A protein surface that mixes lysines, aromatic rings and exposed backbone poses a chemical problem: a binder must cover nonpolar atoms without stripping water from polar groups and leaving them unpaired. The site considered here lies on the alpha-type protein kinase domain of myosin heavy chain kinase B from Dictyostelium discoideum, and the binder is a nanobody. All structures and binding effects are computed, and none has been tested experimentally.

Target sequence: DPYTTTAQWTCTATLVKVEPVPFAEGAFRKAYHTLDLSKSGASGRYVSKIGKKPTPRPSYFEDVKMQMIAKKWADKYNSFKPPKKIEFLQSCVLEFVDRTSSDLICGAEPYVEGQYRKYNNNSGFVSNDERNTPQSFSHFTYEHSNHQLLIIDIQGVGDHYTDPQIHTYDGVGFGIGNLGQKGFEKFLDTHKCNAICQYLNLQSI

Starting nanobody: QLQLVESGGGLVQAGGSMRLSCAASRNIILYELGWHRQAPGKQRELVAKILSSITIYADSVKGRFTISRDNTKNTVYLQMNSLKVEDTAVYYCAADGIYSLGVYWGQGTQVTVSS

The two are predicted to dock like this:
């Protein structure tokens, strides 16, 4: 039977340089400037995200999978021709095979220059200097999934986003940050529909 | 694994109507379902898709084609009216899970519109 299935992982080898001092830090990971030696210019600049403490190998793959699902939803959003298009960065997993430990692993994504901003979070926060696009995208995912999925933690540089969180109706998967229906409730409590929501004909909530 | 089987294709005269069906091997409620088509020498293109009650159509088929789904039968339909020779293609059923990556495809059914 000629069936097409889900996307699969691909694996390639490359040489990279990871700066020894992190430039940013979150609750669970540190961020390091990284250079892919097979590329030149801006396309060779990356960010490696390394856990502060030992982190199970599957967690790195699950984080990439969640960001790629968000990227899929951004493509769906863009297909409705919104005033501004968005992109989730293409993330990947790096495993280091030439070190003292072949199990050393991190997440990685392209580097984007500019001011990093957090536009909303998984607990209902909405930035006072909010751009309309982040809220309309989160609303879009909720409505166009028939209330089964909500992509939140919209953050990044301009319209290039990274590190999303996904809430699901059943609360299953996507890590500890998936608050299930409580996450939906927190979004609905603080969301105010904007002109982009109306432009996309999203149902007022 | 989700399996999709199309049926209902065939030969039809221009101006005619035809209904395509796509049977799924399991429950389809958490999937965006759609129809795509590929004409000889051309790239596969979206015809219509549906998630719950929200439908999207290609501009070339708006007003002529209607996508619908029956969740109790795990089946999605494409009603094609006012058919044109340009609608000749292999039509493929697709299912895109809302929580997942990748797309499941059927094997396709040929639709030929004669003038």
């Amino acid at each position: 039977d000629p069936y097409t299935t889900t996307a699969q992982w691909t694996c390639t080898a490359t040489l990279v340089k990871v700066e020894p001092v992190p430039f940013a830090e979150g609750a669970f990971r540190k961020a390091y400037h990284t250079l892919d030696l097979s590329k030149s210019g801006a396309s060779g600049r990356y960010v490696s995200k390394i856990g502060k403490k030992p982190t199970p190998r599957p967690s790195y793959f699950e984080d990439v999978k969640m960001q790629m699902i968000a990227k899929k939803w951004a493509d769906k959003y863009n297909s409705f021709k919104p005033p501004k298009k968005i992109e989730f960065l293409q993330s990947c997993v790096l495993e280091f095979v030439d070190r003292t430990s072949s199990d050393l692993i991190c997440g990685a994504e392209p580097y984007v220059e500019g001011q990093y901003r957090k536009y909303n979070n998984n607990s209902g926060f909405v930035s006072n200097d909010e751009r309309n696009t982040p809220q309309s995208f989160s609303h879009f995912t909720y409505e166009h999934s028939n209330h089964q999925l909500l992509i939140i933690d919209i953050q990044g540089v301009g319209d290039h986003y990274t590190d999303p969180q996904i809430h699901t109706y059943d609360g299953v998967g996507f890590g500890i940050g998936n608050l299930g229906q409580k996450g939906f409730e927190k979004f609905l409590d603080t969301h105010k529909c904007n002109a982009i929501c109306q432009y996309l004909n999203l149902q007022s909530i | 694994q989700l399996q999709l089987v199309e049926s209902g294709g065939g030969l039809v005269q221009a101006g005619g109507s035809m209904r395509l069906s796509c049977a799924a091997s399991r429950n389809i409620i958490l999937y965006e379902l759609g129809w795509h088509r590929q004409a000889p020498g051309k790239q596969r293109e979206l015809v219509a898709k549906i998630l719950s009650s929200i439908t999207i159509y290609a501009d070339s088929v708006k007003g002529r084609f209607t996508i619908s789904r029956d969740n109790t039968k795990n089946t999605v339909y494409l009603q094609m009216n006012s058919l044109k020779v340009e609608d000749t293609a292999v039509y493929y059923c697709a299912a895109d899970g809302i929580y997942s990556l990748g797309v499941y495809w059927g094997q396709g059914t040929q639709v030929t519109v004669s003038s």

Numbering runs sequentially along each chain, without an antibody scheme. Each round alters the parent sequence, the best nanobody so far.

## Round 1: Position 102

Binder Gly102, in CDR3, grazes target Thr6 and Ala7. What does p.Gly102Asp do?

Predicted affinity is about the same, and the parent sequence stays. Aspartate rests against Thr6 and hydrogen-bonds to the Ala7 backbone, perhaps only repaying the cost of shedding water.

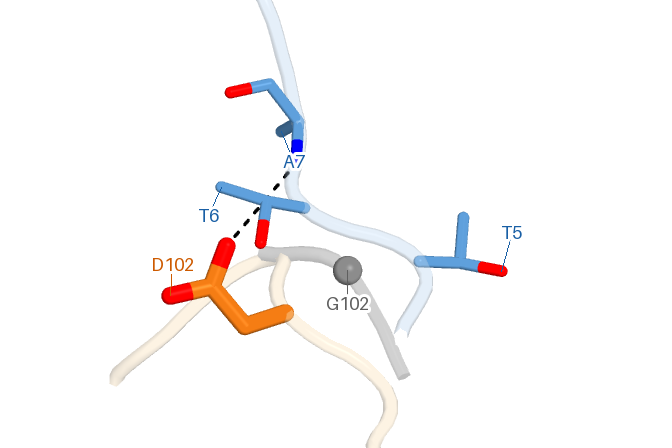
p.Gly102Asp beside target Thr5, Thr6 and Ala7, with the old residue gray, the new orange and the target's residues blue. The close-ups each come from a single predicted structure, whose polar contacts are dashed; the discussion ignores those that don't recur across predictions.

## Round 2: Positions 54 and 98

Binder Ile54 (CDR2) touches target Glu143 and His144, while binder Ile98 (CDR3) touches target Trp73 and Gln148. How does p.Ile54Leu/p.Ile98Leu fare?

Predicted affinity rises sharply, and both replacements enter the parent sequence. Leu54 meets target Phe80, Phe140 and His144. Leu98 touches target Trp73 and Ser145, retaining a backbone hydrogen bond to Trp73. Leucine's more distant branch may fit these aromatic surfaces better, though neither replacement is tested alone.

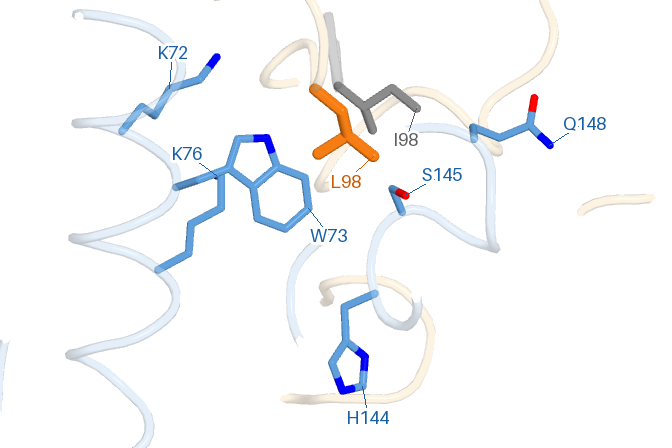
p.Ile98Leu among target Lys72, Trp73, Lys76, His144, Ser145 and Gln148.

## Round 3: Position 96

Binder Asp96, in CDR3, forms salt bridges with target Lys72 and Lys76. What follows from p.Asp96Met?

The calculation disfavors it, so Asp96 stays. Methionine merely brushes Lys76, and the backbones of binder Gly97 and Ser100 lose their hydrogen bonds to Lys72. The carboxylate probably both offsets the lysines' charge and positions Lys72.

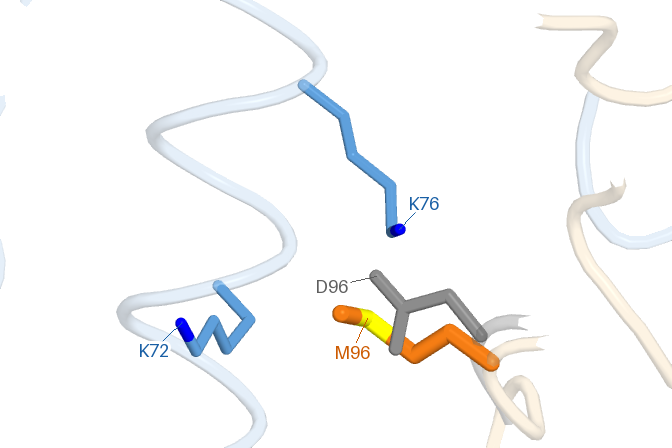
p.Asp96Met with target Lys72 and Lys76.

## Round 4: Positions 98 and 99

Binder Leu98 touches target Trp73 and Ser145. Its neighbor Tyr99 contacts target Gln148, Leu149 and Thr168 and hydrogen-bonds to the Gln148 backbone. What about p.Leu98Ile/p.Tyr99Phe?

Predicted affinity holds level, and neither is kept. Ile98 preserves leucine's contacts, while Phe99 loses the hydrogen bond and reaches target Phe174. The hydroxyl appears dispensable, unless the two effects cancel.

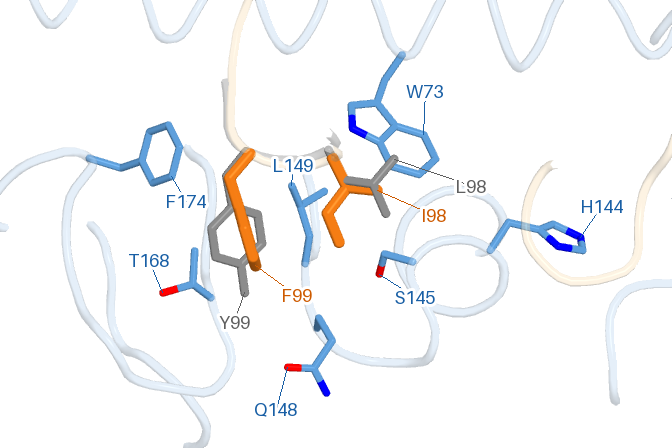
p.Leu98Ile/p.Tyr99Phe near target Trp73, Ser145, Gln148, Leu149, Thr168 and Phe174.

## Round 5: Position 100

The backbone of binder Ser100, in CDR3, hydrogen-bonds to target Lys72. Does p.Ser100Val matter?

The calculation finds little difference, and serine remains. Valine makes the same bond, which may explain the tolerance, since the side chain takes no part in it.

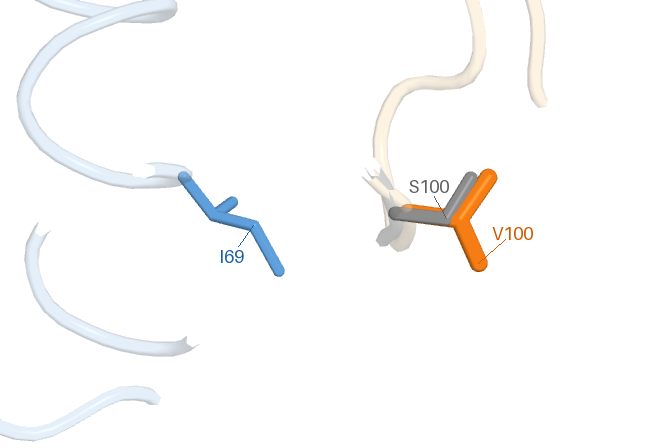
p.Ser100Val near target Ile69.

## Round 6: Position 101

Binder Leu101, in CDR3, lies against Met68 and Ile69 of a target helix. What happens with p.Leu101Val?

Predicted affinity falls, and leucine is retained. Valine still touches both, adding target Ala7 and a backbone hydrogen bond to target Lys72. These contacts do not explain the decline, although a shorter side chain may fit less snugly.

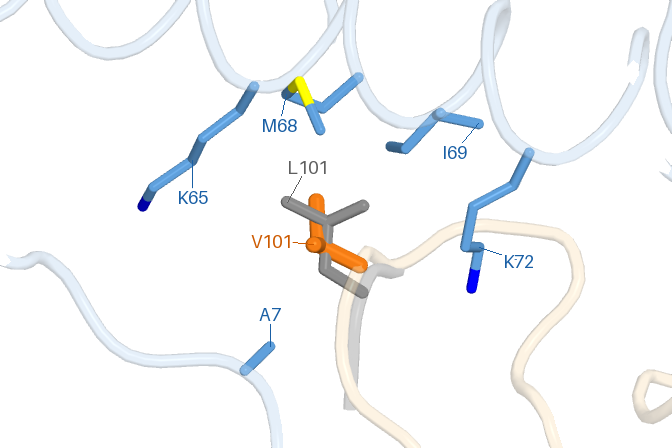
p.Leu101Val with target Ala7, Lys65, Met68, Ile69 and Lys72.

## Round 7: Position 51

Binder Leu51, in CDR2, contacts target Trp73, Lys76, Phe140 and His144. How does p.Leu51Val compare?

It is strongly disfavored by the calculation and is dropped. Valine touches only target Ser145, the nanobody shifts, and binder Ser52 trades target His144 for Asn146. Leucine's reach probably seats CDR2 among the aromatic rings.

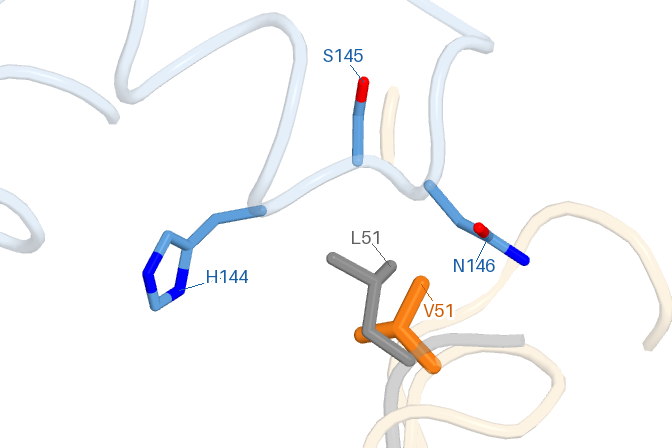
p.Leu51Val near target His144, Ser145 and Asn146, with the parent binder overlaid on the variant's pose.

## Round 8: Position 96

Binder Asp96 pairs with target Lys72 and Lys76. What is the effect of p.Asp96Trp?

Predicted affinity decreases, leaving the parent sequence in place. Tryptophan lies against both lysines and target Trp73, but the nanobody moves and its Leu51 loses Trp73 and Lys76. As with methionine, nonpolar bulk seems a poor substitute for negative charge.

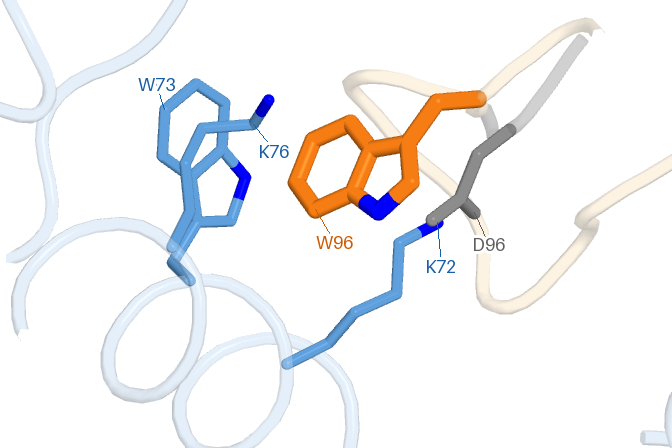
p.Asp96Trp beside target Lys72, Trp73 and Lys76.

## Round 9: Position 56

Binder Ile56, in CDR2, touches target Ser79 and Phe80. Where does p.Ile56Asn lead?

Predicted affinity scarcely moves, and isoleucine stays. The polar asparagine still meets Phe80, suggesting that this position depends little on hydrophobic burial.

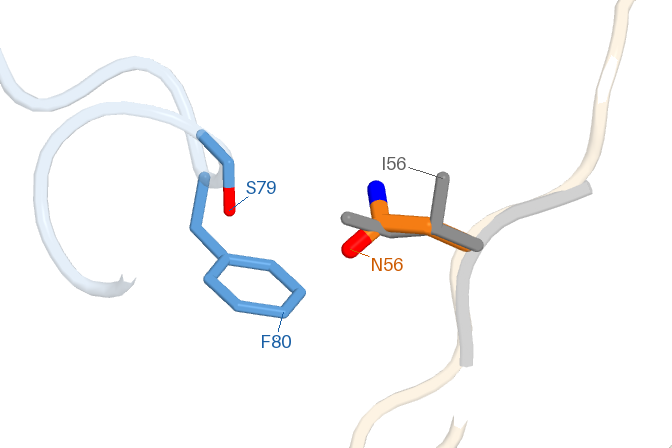
p.Ile56Asn with target Ser79 and Phe80.

## Round 10: Positions 98 and 104

In CDR3, Leu98 contacts target Trp73 and Ser145, while Tyr104 skims target Tyr3, Thr4 and Thr5. What does p.Leu98Lys/p.Tyr104Asn bring?

Predicted affinity falls steeply, and both are discarded. Lys98 contacts target Trp73, Gln148 and Leu149, Asn104 touches Thr4, and binder Ser52 loses its hydrogen bond to target His144. A positive charge in nonpolar surroundings near the target's lysines is a plausible cause, but Asn104 may contribute.

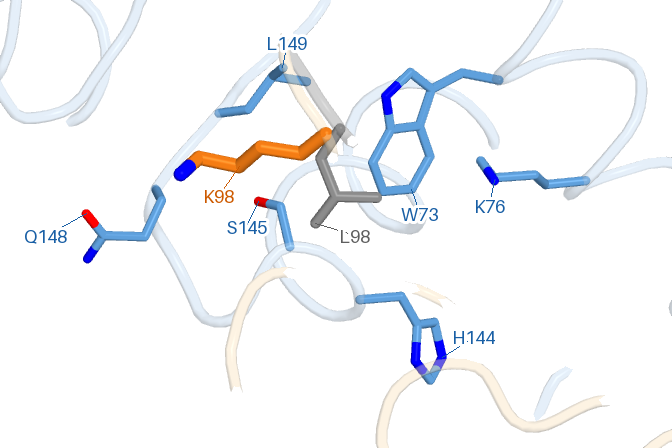
p.Leu98Lys among target Trp73, Lys76, His144, Ser145, Gln148 and Leu149.

## Round 11: Positions 56 and 103

Binder Ile56 meets target Ser79 and Phe80, and Val103 in CDR3 lightly touches target Thr4 through Thr6. How does p.Ile56Leu/p.Val103Trp fare?

The calculation has no clear preference, so neither is adopted. Leu56 keeps the same partners. Trp103 leans on Thr6, and its backbone hydrogen-bonds to Thr5 and Thr6. Much of its ring may remain exposed to water.

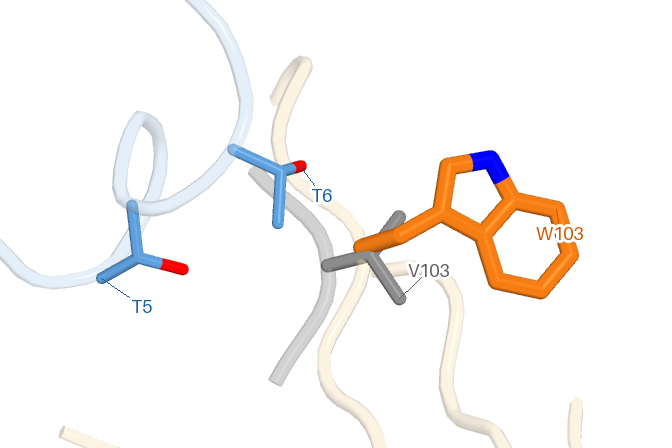
p.Val103Trp beside target Thr5 and Thr6.

## Round 12: Position 101

Binder Leu101 rests on target Met68 and Ile69. What comes of p.Leu101Phe?

This replacement is disfavored by the calculation and set aside. Phenylalanine keeps both contacts and adds target Ala7, but binder Tyr99 loses target Gln148, and binder Asp96 sits less closely against target Lys72. The rigid ring may nudge the loop out of position.

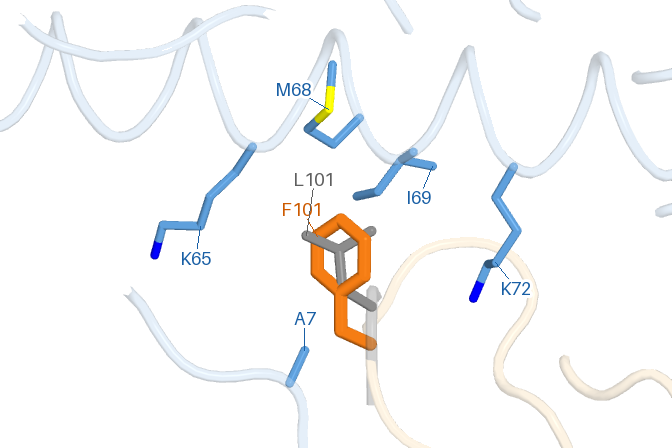
p.Leu101Phe with target Ala7, Lys65, Met68, Ile69 and Lys72.

## Round 13: Position 102

Binder Gly102 brushes target Thr5, Thr6 and Ala7. What does p.Gly102Asp do now that the parent sequence carries Leu54 and Leu98?

Predicted affinity increases slightly, and Asp102 is carried forward. It contacts Thr6, while the binder's framework Trp105 gains a hydrogen bond to Thr5. Given the level result in round 1, the benefit seems marginal and dependent on context.

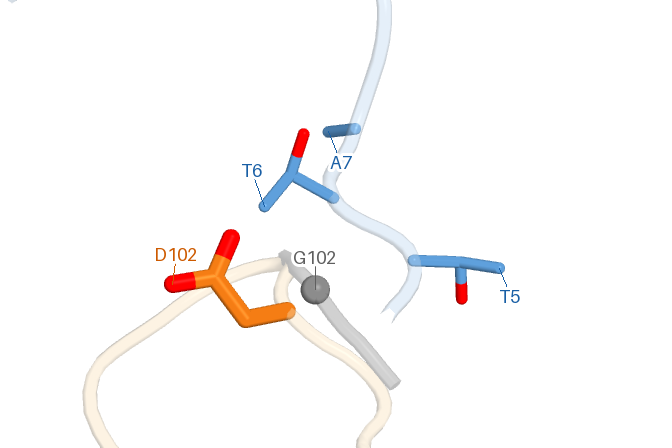
p.Gly102Asp near target Thr5, Thr6 and Ala7.

## Round 14: Position 56

Binder Ile56 now contacts just target Phe80. What does p.Ile56Leu do alone?

Predicted affinity is essentially unchanged, and Ile56 remains. Leucine also touches Phe80, and binder Lys49 gains a hydrogen bond to target Ser79. Side-chain shape appears to matter little here.

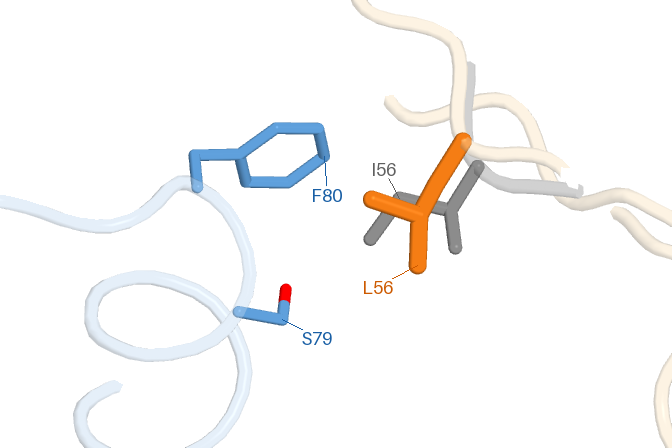
p.Ile56Leu beside target Ser79 and Phe80.

## Round 15: Position 97

Binder Gly97, in CDR3, hydrogen-bonds through its backbone to target Lys72. How does p.Gly97Ser compare?

It is favored by the calculation and joins the parent sequence. The bond persists, binder Leu98 exchanges target Ser145 for Lys76, and binder Tyr99 releases target Gln148. The contacts offer no clear explanation, but replacing flexible glycine may steady the loop.

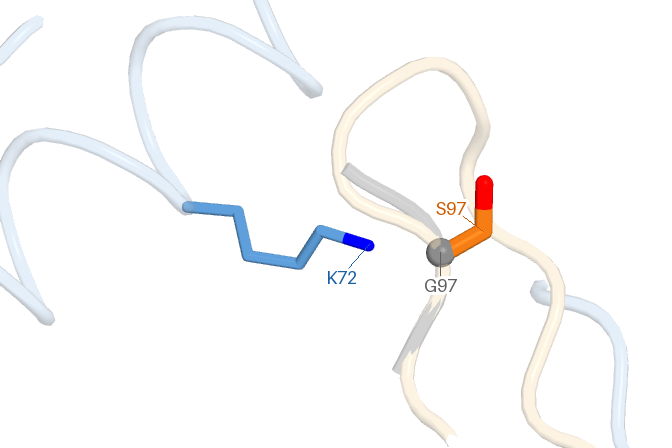
p.Gly97Ser with target Lys72.

## Round 16: Positions 99 and 101

Binder Tyr99 now only grazes target Ile69, Leu149 and Phe174, while binder Leu101 contacts target Ala7, Met68 and Ile69. What follows from p.Tyr99Phe/p.Leu101Met?

Predicted affinity stays about level, and the parent sequence stands. Phe99 meets target Gln148, Leu149 and Thr168, and Met101 adds target Lys72 to leucine's partners. Flexible methionine may mimic leucine better than valine or phenylalanine does, though the pairing could mask a cost.

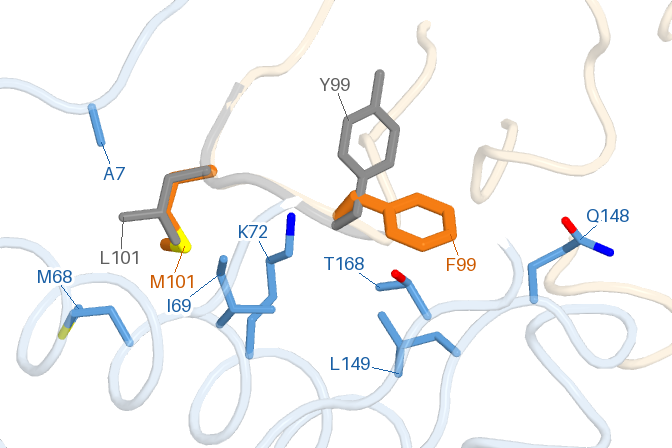
p.Tyr99Phe/p.Leu101Met among target Ala7, Met68, Ile69, Lys72, Gln148, Leu149 and Thr168.

## Round 17: Position 97

The backbone of binder Ser97 hydrogen-bonds to target Lys72. What happens with p.Ser97Tyr?

The calculation rates the two alike, so serine stays. Tyrosine keeps the bond, and binder Tyr99 regains target Gln148. Two such different side chains faring similarly fits the idea that restraining the backbone is what helps.

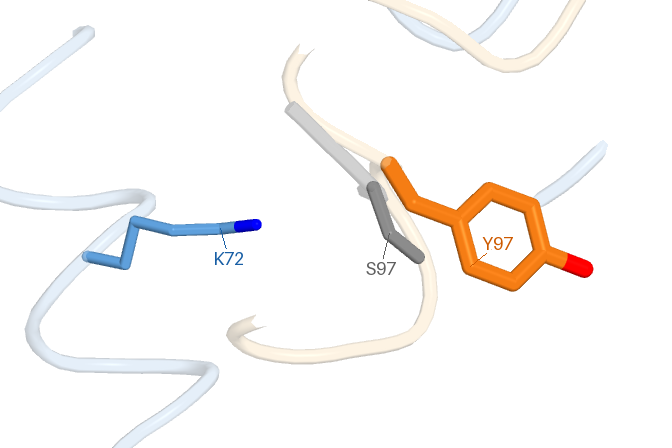
p.Ser97Tyr with target Lys72.

## What this target wants

The best design comes from round 15 and carries p.Ile54Leu/p.Gly97Ser/p.Ile98Leu/p.Gly102Asp. Its predicted affinity is far above that of the start, and its interface is modeled with confidence.

Final nanobody: QLQLVESGGGLVQAGGSMRLSCAASRNIILYELGWHRQAPGKQRELVAKILSSLTIYADSVKGRFTISRDNTKNTVYLQMNSLKVEDTAVYYCAADSLYSLDVYWGQGTQVTVSS

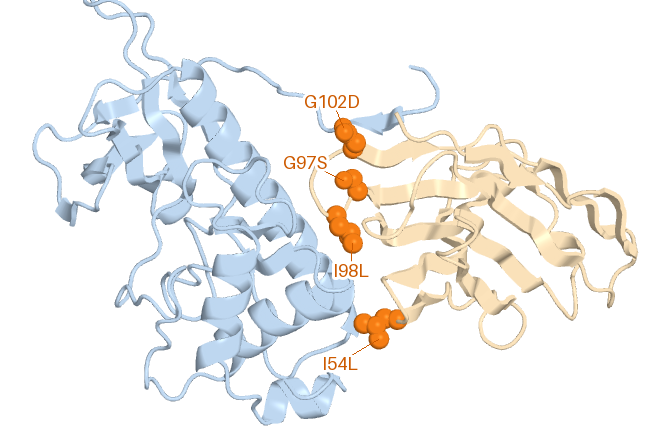
The final complex, with the target pale blue, the binder pale orange and side chains that differ from the start as orange spheres.

The predictions favor aliphatic side chains against the target's aromatic surface of Trp73, Phe80, Phe140 and His144. Binder Leu51 has the clearest individual support, and Leu54 and Leu98 bring a large gain as a pair. Beside this surface, target Lys72 and Lys76 call for negative charge, supplied by binder Asp96 with Glu32 also pairing with Lys76. Target Met68 and Ile69 suit leucine, or possibly methionine, at binder position 101.

Elsewhere in the binder, the predictions favor serine or tyrosine over glycine at 97 and, slightly, aspartate at 102. Positions 56, 99, 100 and 103 tolerate the replacements tried. The calculations argue against shortening Leu51, exchanging Asp96 for a nonpolar residue, placing valine or phenylalanine at 101, and combining Lys98 with Asn104.